# Side-chain edits in a nanobody against a bacterial virulence factor domain

The target was a bacterial protein containing a virulence factor domain. The modelled site lay mostly on helices, where acidic, basic and nonpolar side chains sat close together, and extended onto strands bearing two lysines and a tryptophan. The binder was a nanobody (VHH).

Target sequence: MADLTIVYWRDIPAQVIVGKGRRGAKMPLPERFEQAIDRAAMKVGASDTDAYLAEWRKVAEGTVEGDPMEAAKAAAERIDAEFTPERIKTLIANDGWASAPE

Starting nanobody: DVQLVESGGGLVQAGGSLRLSCAASGFIFSSYMMYWGRQAPGKGREWVSDIDSKNDLIYYASSVKGRFTISRDNAKNTLYLQMNNLKPEDTALYYCVKTLRVGDFRYLVWGQGTQVTVSS

Predicted complex (target, then binder):
């Protein structure tokens, strides 16, 4: 059983991590997620400075069982299905945020 | 060392055309999504267009759609931006952009830019 971690830029997911350190598995999400992050970052004028890097975050999302790489692939598939193209367009329109409480 | 060198900028009258090039080195160009960004006088940087590694997914900012065409030549490690029907509001420093992974995170690497000036 290993920790499931999702890497986000603001509220756009980018990568799934199962486990820790060098023994963990990492699975990047499909390219459309990276494109969305880059597009939102450029739209808001983020640079490759500390401000851009400060918006990256890791979010613990429970634990998973089985082979770490297979678990990472499965989680990535769930996220790909959950983040429809329409949801991604909304995230980009909201500057990378899912929804501001305001 | 990653190098992104833009060229092809210049002074052009409204309605004119320019073709920008970005010569890329220091990485496997054919493996990366590539981007054009710009910065107009007194404004922040903004996204213009992007293209995936296989020329399958191409997107444009609404302000340039239908006028600008992004393309790439992976054999020459070169990114292009064909700009037609140029307007004064297109005046900006144009940048070639790629991502770079640092640990679990990514950041943007910008070229030095090439100036495009559109006179009315």
């Amino acid at each position: 059983m290993a920790d499931l971690t999702i890497v986000y830029w603001r509220d756009i997911p980018a990568q799934v991590i199962v486990g820790k350190g060098r023994r963990g598995a990492k699975m990047p999400l499909p390219e459309r997620f990276e494109q969305a992050i880059d597009r939102a970052a450029m739209k808001v004028g983020a640079s490759d400075t500390d401000a851009y890097l400060a918006e990256w975050r890791k979010v613990a999302e429970g634990t998973v069982e089985g082979d770490p790489m297979e678990a990472a692939k499965a989680a990535a598939e769930r996220i790909d299905a959950e983040f429809t193209p329409e949801r991604i367009k909304t995230l980009i329109a909201n500057d990378g945020w899912a929804s501001a409480p305001e | 060392d990653v190098q992104l060198v833009e060229s092809g900028g210049g002074l052009v009258q409204a309605g004119g055309s320019l073709r920008l090039s970005c010569a890329a080195s220091g990485f496997i160009f054919s493996s990366y999504m590539m981007y054009w960004g710009r910065q107009a006088p007194g404004k922040g940087r903004e996204w213009v267009s992007d293209i995936d590694s296989k020329n399958d997914l191409i997107y444009y900012a609404s302000s340039v759609k239908g006028r600008f065409t992004i393309s790439r030549d992976n054999a020459k490690n070169t990114l292009y931006l064909q700009m037609n029907n140029l307007k004064p509001e297109d005046t900006a420093l144009y940048y070639c952009v790629k991502t770079l992974r640092v640990g679990d995170f990514r950041y943007l690497v910008w070229g030095q830019g090439t100036q495009v000036t559109v006179s009315s």

Numbering runs sequentially along each chain and follows no antibody scheme. All structures were computed, and every outcome is a prediction from scoring the modelled interface, not a measurement. Each variant was made from and compared with the working design, meaning the best sequence up to that point.

## 1. Thr99Asp

Thr99Asp, in CDR3, reduced predicted binding. The threonine had only grazed target Asp38, and with aspartate there the nanobody could not be placed reliably. Repulsion between neighbouring carboxylates was a plausible cause, although there was no trustworthy structure to check it against. Thr99 stayed.

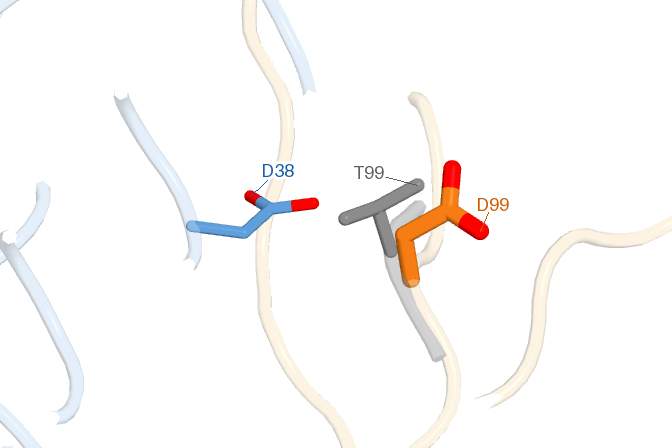
Thr99Asp beside target Asp38, with the old side chain in gray, the new one in orange and the target residue in blue. The close-ups each come from a single predicted structure, whose polar contacts are dashed; the text counts only contacts that most of the models share.

## 2. Arg101Phe

The CDR3 edit Arg101Phe was predicted to be tolerated. Arginine had formed a salt bridge with target Glu34, whereas phenylalanine found no lasting partner. That bridge apparently contributed little, as often happens when an ion pair competes with water. The starting sequence remained the working design.

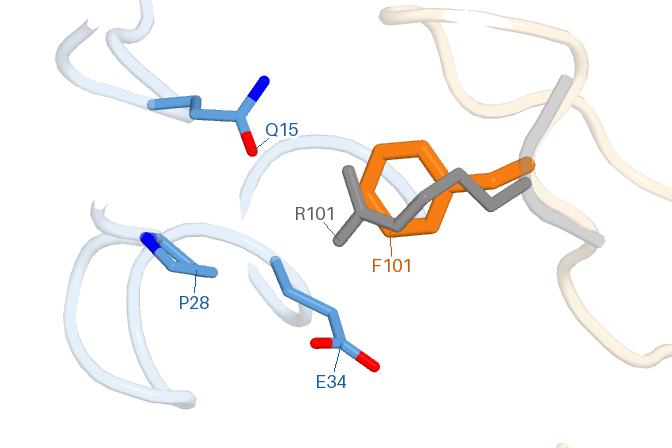
Arg101Phe with target Gln15, Pro28 and Glu34.

## 3. Asp52Ser

With Asp52Ser in CDR2, predicted binding was greatly improved. The aspartate had held a negative charge close to target Glu31, while the small, neutral serine only brushed Glu31 and Gln35. Nearby, binder Asp50 gained a hydrogen bond to target Gln35, and both it and binder Tyr59 now rested against that glutamine. Removing the repulsion probably let CDR2 settle onto the helix. Ser52 was carried into the working design.

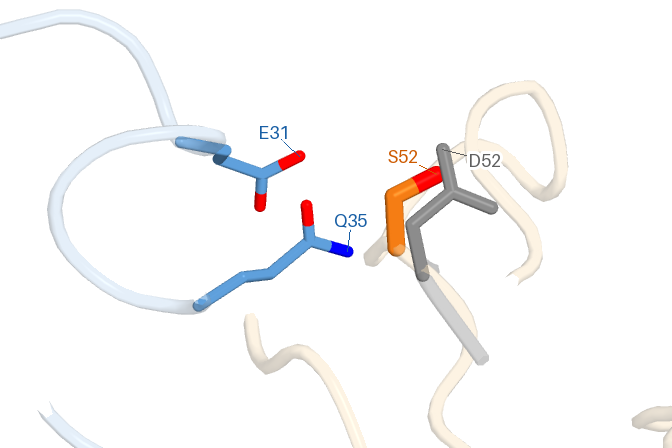
Asp52Ser alongside target Glu31 and Gln35.

## 4. Tyr59Phe

Tyr59Phe, also in CDR2, left predicted binding essentially unchanged. Either ring lay against target Gln35 and Arg39. Since the two residues differ only by a hydroxyl, whatever this position contributed seemed to come from its aromatic surface. The working design kept tyrosine.

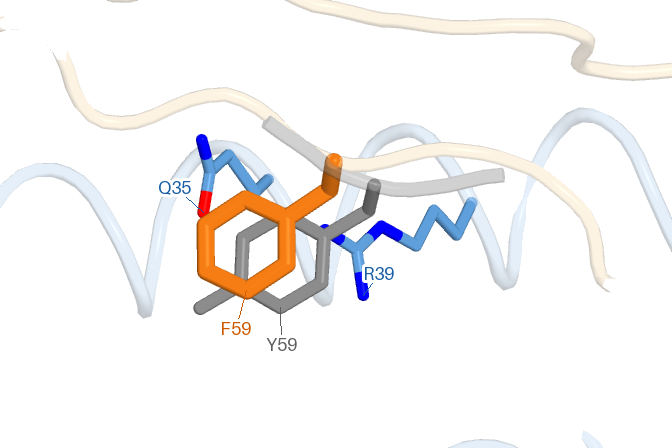
Tyr59Phe with Gln35 and Arg39 of the target.

## 5. Asp50Tyr

The Asp50Tyr variant came out behind in the prediction. This CDR2 aspartate had formed a salt bridge with target Arg39 and a hydrogen bond with target Gln35. Tyrosine still touched Gln35 and made a hydrogen bond to target Glu31, but both original polar interactions were gone. The new bond was presumably a poor exchange for them, and the edit was dropped.

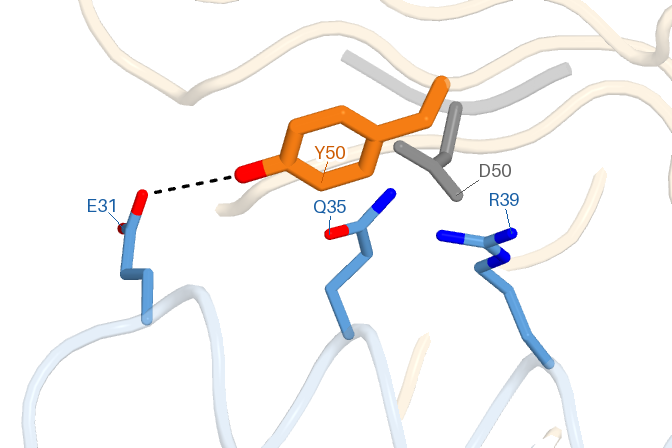
Asp50Tyr among target Glu31, Gln35 and Arg39.

## 6. Arg106Lys

By the score, Arg106Lys in CDR3 was level with the working design. Lysine reproduced the arginine's salt bridges to target Glu34 and Asp38, its hydrogen bond to the Glu34 backbone and its packing against target Glu34 and Trp56. The main-chain hydrogen bond to Trp56 also survived, and binder Arg45 picked up a contact with target Ser47. Either long, basic side chain appeared to serve, and arginine was retained.

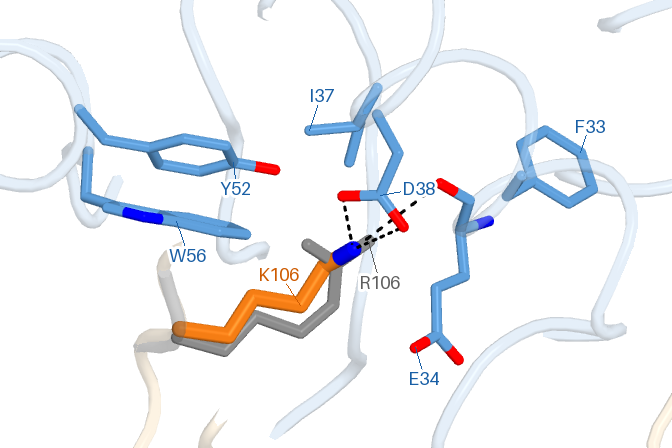
Arg106Lys with nearby target residues, including Glu34, Asp38, Tyr52 and Trp56.

## 7. Asp104Met

Asp104Met, in CDR3, was predicted to be severely damaging. Aspartate had paired with Lys26 and Lys58 on the target's strands and hydrogen-bonded to target Gln15. Methionine kept the packing against target Ile17 and Lys58 and reached Val7, but made none of those polar bonds. Binder Phe105 and Tyr107 also lost touch with target Lys58 and Leu53, respectively. Extra nonpolar surface seemed no substitute for a carboxylate between two lysines, and Asp104 stayed.

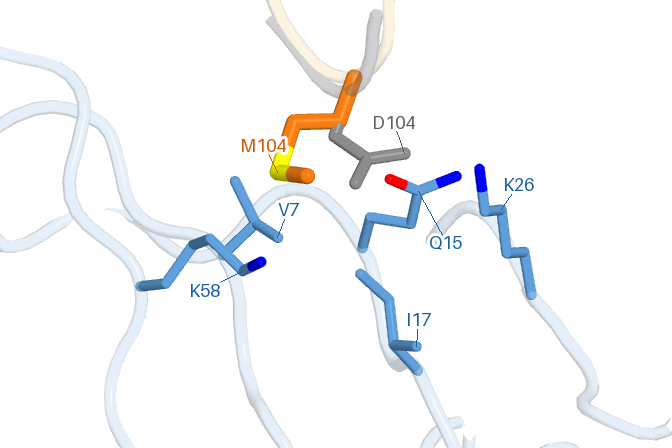
Asp104Met with target Val7, Gln15, Ile17, Lys26 and Lys58.

## 8. Met33Tyr

In CDR1, Met33Tyr was inferior by the score. Methionine had lain across target Glu31, Glu34 and Gln35, and tyrosine no longer reached Glu34. Binder Asp50 and Tyr59 also lost the contacts with target Gln35 that had arrived with Ser52. The bulky, rigid ring may have propped the neighbouring CDR2 away from the helix. The edit was not kept.

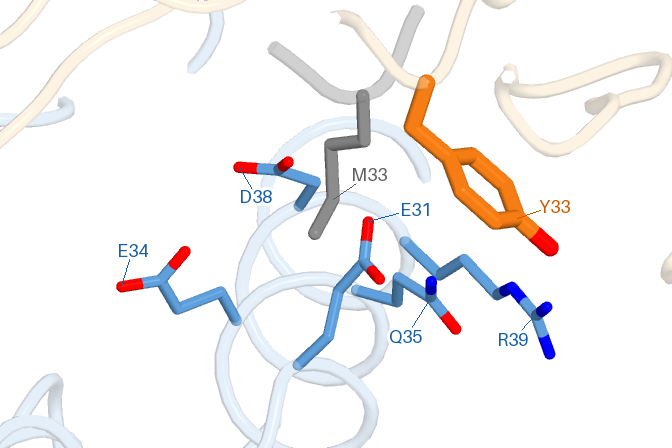
Met33Tyr beside target Glu31, Glu34, Gln35, Asp38 and Arg39.

## 9. Asp50Lys

Asp50Lys reduced predicted binding sharply. No dependable model of the complex emerged, so the lysine's contacts could not be read. The edit removed the CDR2 carboxylate that had engaged target Gln35 and Arg39, and probably brought a positive charge toward that arginine. This would fit a heavier penalty for charge reversal than for neutral tyrosine. Asp50 remained in place.

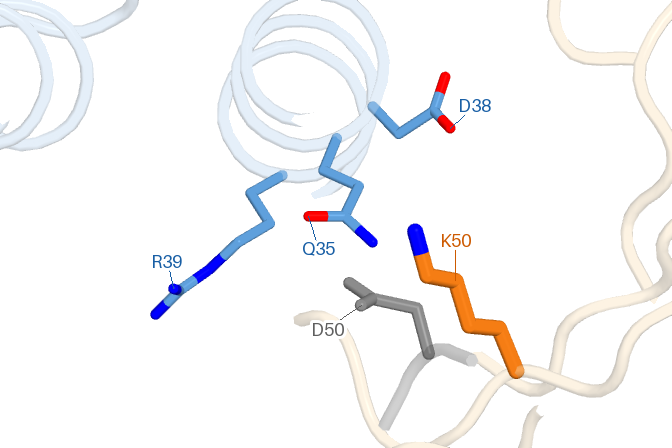
Asp50Lys with target Gln35, Asp38 and Arg39.

## 10. Ser53Asp

The prediction put Ser53Asp, in CDR2, behind the working design. Serine had hydrogen-bonded to target Glu31, while aspartate held no consistent contact. Binder Asp50 also lost its packing against target Gln35, and binder Arg106 its hydrogen bond to the backbone of target Glu34. Replacing a hydroxyl donor with a carboxylate probably recreated the sort of repulsion relieved at position 52. Serine was kept.

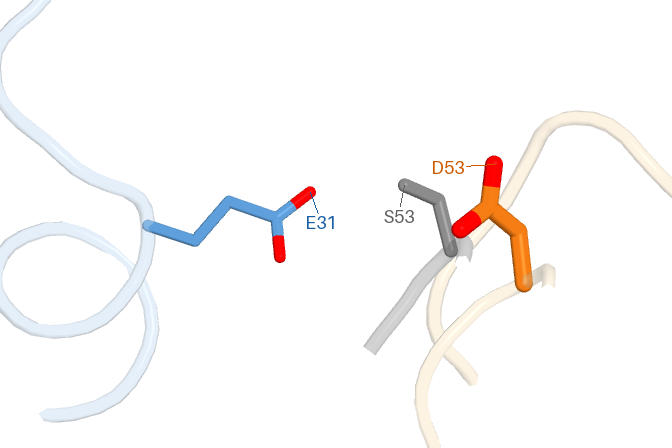
Ser53Asp next to target Glu31.

## 11. Leu108Val

Leu108Val, late in CDR3, was far inferior by the score. Leucine had nestled against target Asp38, Met42 and Tyr52, and the valine variant gave no reliable arrangement of the two proteins. Valine is also hydrophobic, but it is shorter and branches next to the backbone, so it may have failed to fill this patch or altered the loop's shape. The working design retained leucine.

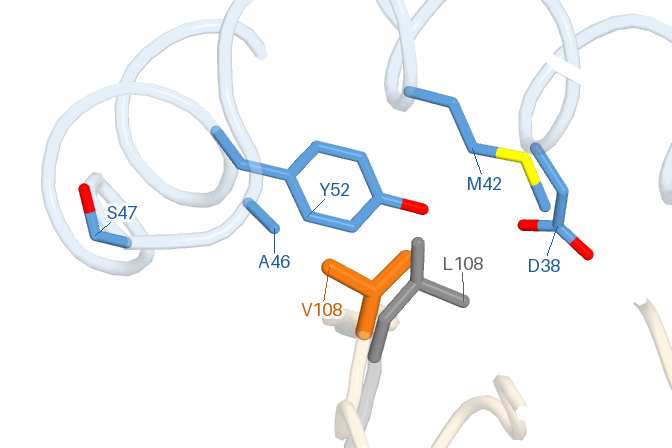
Leu108Val with surrounding target residues, including Asp38, Met42 and Tyr52.

## 12. Leu100Gln

The CDR3 edit Leu100Gln was predicted to be advantageous. Neither leucine nor glutamine made a persistent contact with the target, so the contacts did not explain the gain. A polar side chain may have suited the loop's own surroundings better, but that is conjecture. Gln100 joined Ser52 in the working design.

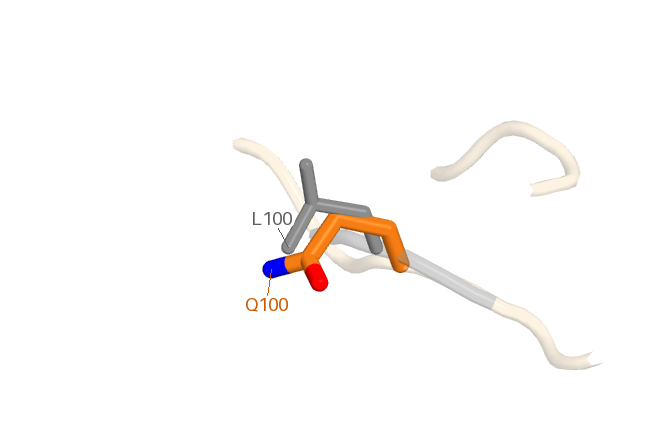
Leu100Gln, with no target residue close enough to be drawn.

## 13. Phe105Val

Predicted binding was reduced by Phe105Val in CDR3. The phenyl ring had spanned Val7, Trp56 and Lys58 on the target's strands, whereas valine reached only Trp56. A contact gained between binder Tyr59 and target Arg39 did not offset the loss. The strand surface seemed to need a broad nonpolar side chain to cover it, and phenylalanine stayed.

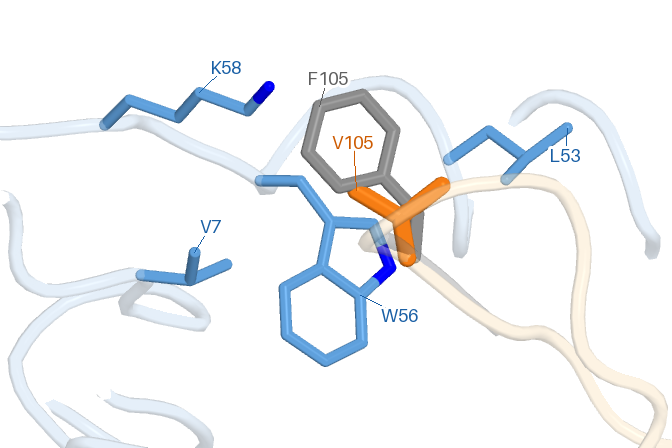
Phe105Val with target Val7, Leu53, Trp56 and Lys58.

## 14. Val102Leu

Val102Leu, another CDR3 edit, came out about even in the prediction. Valine had no regular partner on the target, and the longer leucine reached target Leu53. That added contact was perhaps too peripheral to matter. The edit was not carried forward.

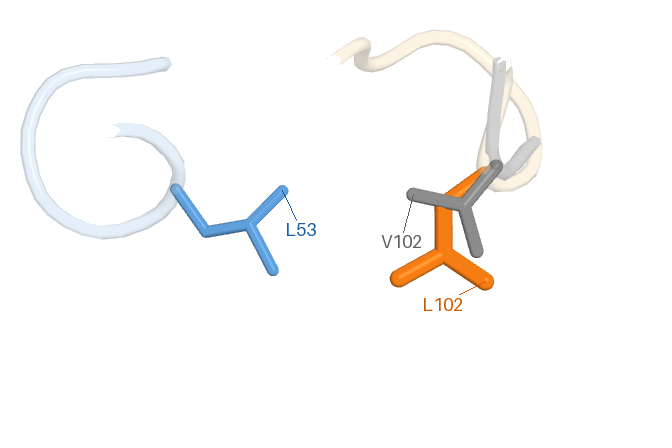
Val102Leu near target Leu53.

## 15. Asn55Gly

With Asn55Gly in CDR2, predicted binding was effectively unchanged. Neither residue engaged the target in a sustained way, which suggested that this part of the loop could lose a side chain and gain flexibility at little cost. Asparagine remained.

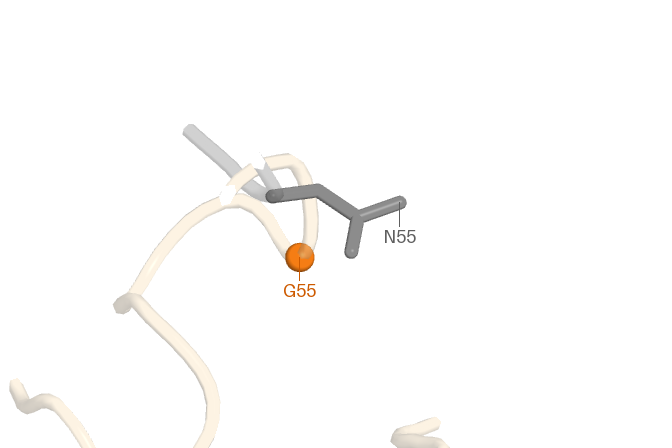
Asn55Gly, with no target residue near enough to appear.

## 16. Ser52Thr

Ser52Thr was predicted to be tolerated, without a clear gain. Serine had made only glancing contact with target Glu31 and Gln35, and threonine, with its extra methyl group, sat more firmly against Glu31. Both are small and uncharged, which seemed to matter more at this CDR2 position than the added packing. The working design kept serine.

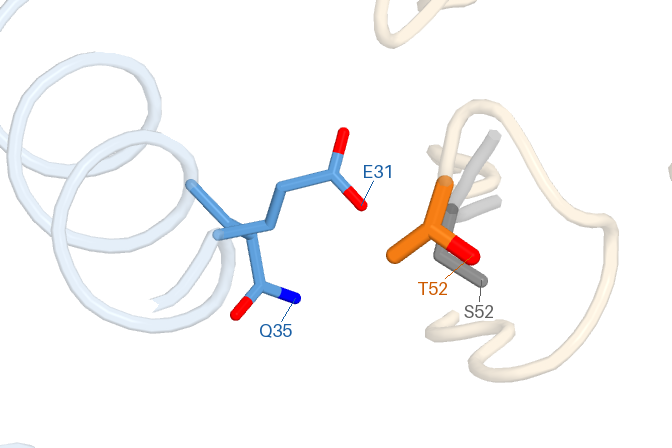
Ser52Thr with target Glu31 and Gln35.

## 17. Met33Val

Met33Val, in CDR1, came out ahead in the prediction. Valine touched the same target residues as methionine: Glu31, Glu34 and Gln35. The differences lay in CDR2, where binder Leu57 gained a backbone hydrogen bond to target Gln35 and binder Tyr59 came against target Arg39. A compact residue may have allowed a closer approach to the helix, which would also fit the loss with tyrosine here. Val33 entered the working design.

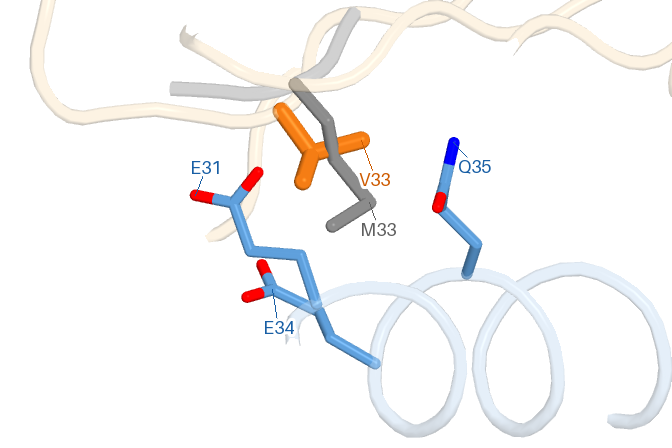
Met33Val beside target Glu31, Glu34 and Gln35.

## 18. Ser52His

The Ser52His variant fell far behind in the prediction. Where serine had skimmed target Glu31 and Gln35, histidine packed against and hydrogen-bonded to both. Binder Arg101 gained a salt bridge to target Glu34, and binder Arg106 gained one to target Asp38 along with a contact to target Tyr52.

However, binder Val33 came away from target Glu31 and Glu34, and binder Ser53 lost its backbone hydrogen bond to Glu31. The imidazole may have acted as a wedge, making its own contacts at the expense of its neighbours' fit. Ser52 was retained.

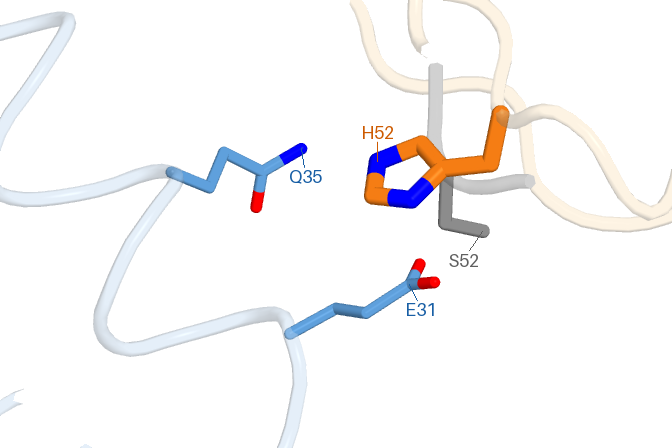
Ser52His alongside target Glu31 and Gln35.

## The resulting design

The best design overall carried Met33Val, Asp52Ser and Leu100Gln. Its predicted binding was greatly improved over the start, and its interface was modelled with confidence.

Final nanobody: DVQLVESGGGLVQAGGSLRLSCAASGFIFSSYVMYWGRQAPGKGREWVSDISSKNDLIYYASSVKGRFTISRDNAKNTLYLQMNNLKPEDTALYYCVKTQRVGDFRYLVWGQGTQVTVSS

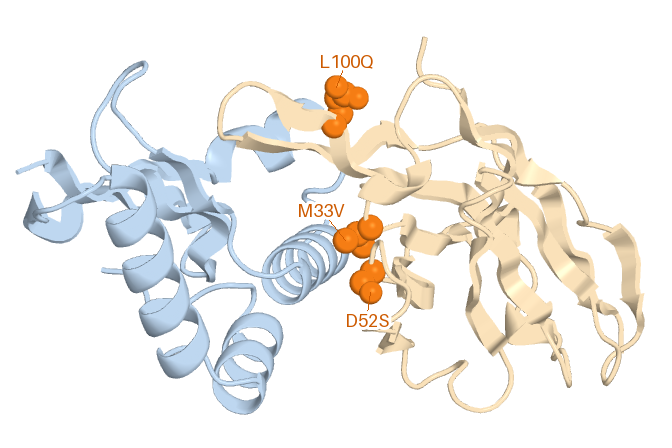
The whole final complex, with the target in pale blue, the binder in pale orange and the side chains changed by Met33Val, Asp52Ser and Leu100Gln as orange spheres.

## What this target wants from a binder

Along the target helix running through Glu31 and Arg39, the predictions favored compact side chains and matched charges. Binder position 33 did best with valine, position 52 with a small, neutral serine or threonine, and position 53 with a serine that hydrogen-bonded to target Glu31. Position 50 was best as an aspartate facing target Arg39, while position 59 accepted either tyrosine or phenylalanine.

In CDR3, they favored aspartate at 104 for target Lys26 and Lys58, a broad ring at 105 over target Val7 and Trp56, and leucine at 108 against target Met42 and Tyr52. Arginine and lysine did about equally well at 106, although the salt bridges from that position were absent in the final model. Binder Tyr35, Trp47 and Trp110 also surrounded target Met42, and binder Tyr107 lay on target Thr49, Tyr52 and Leu53, but none of these was varied.

The predictions argued against aspartate at binder positions 52, 53 and 99, all near target carboxylates, and against giving up the aspartates at 50 and 104. They also disfavored bulky rings at 33 or 52 and shorter side chains at 105 or 108. Added contacts alone were a poor guide: the predictions favored side chains that suited the local charge and left their neighbours seated on the target.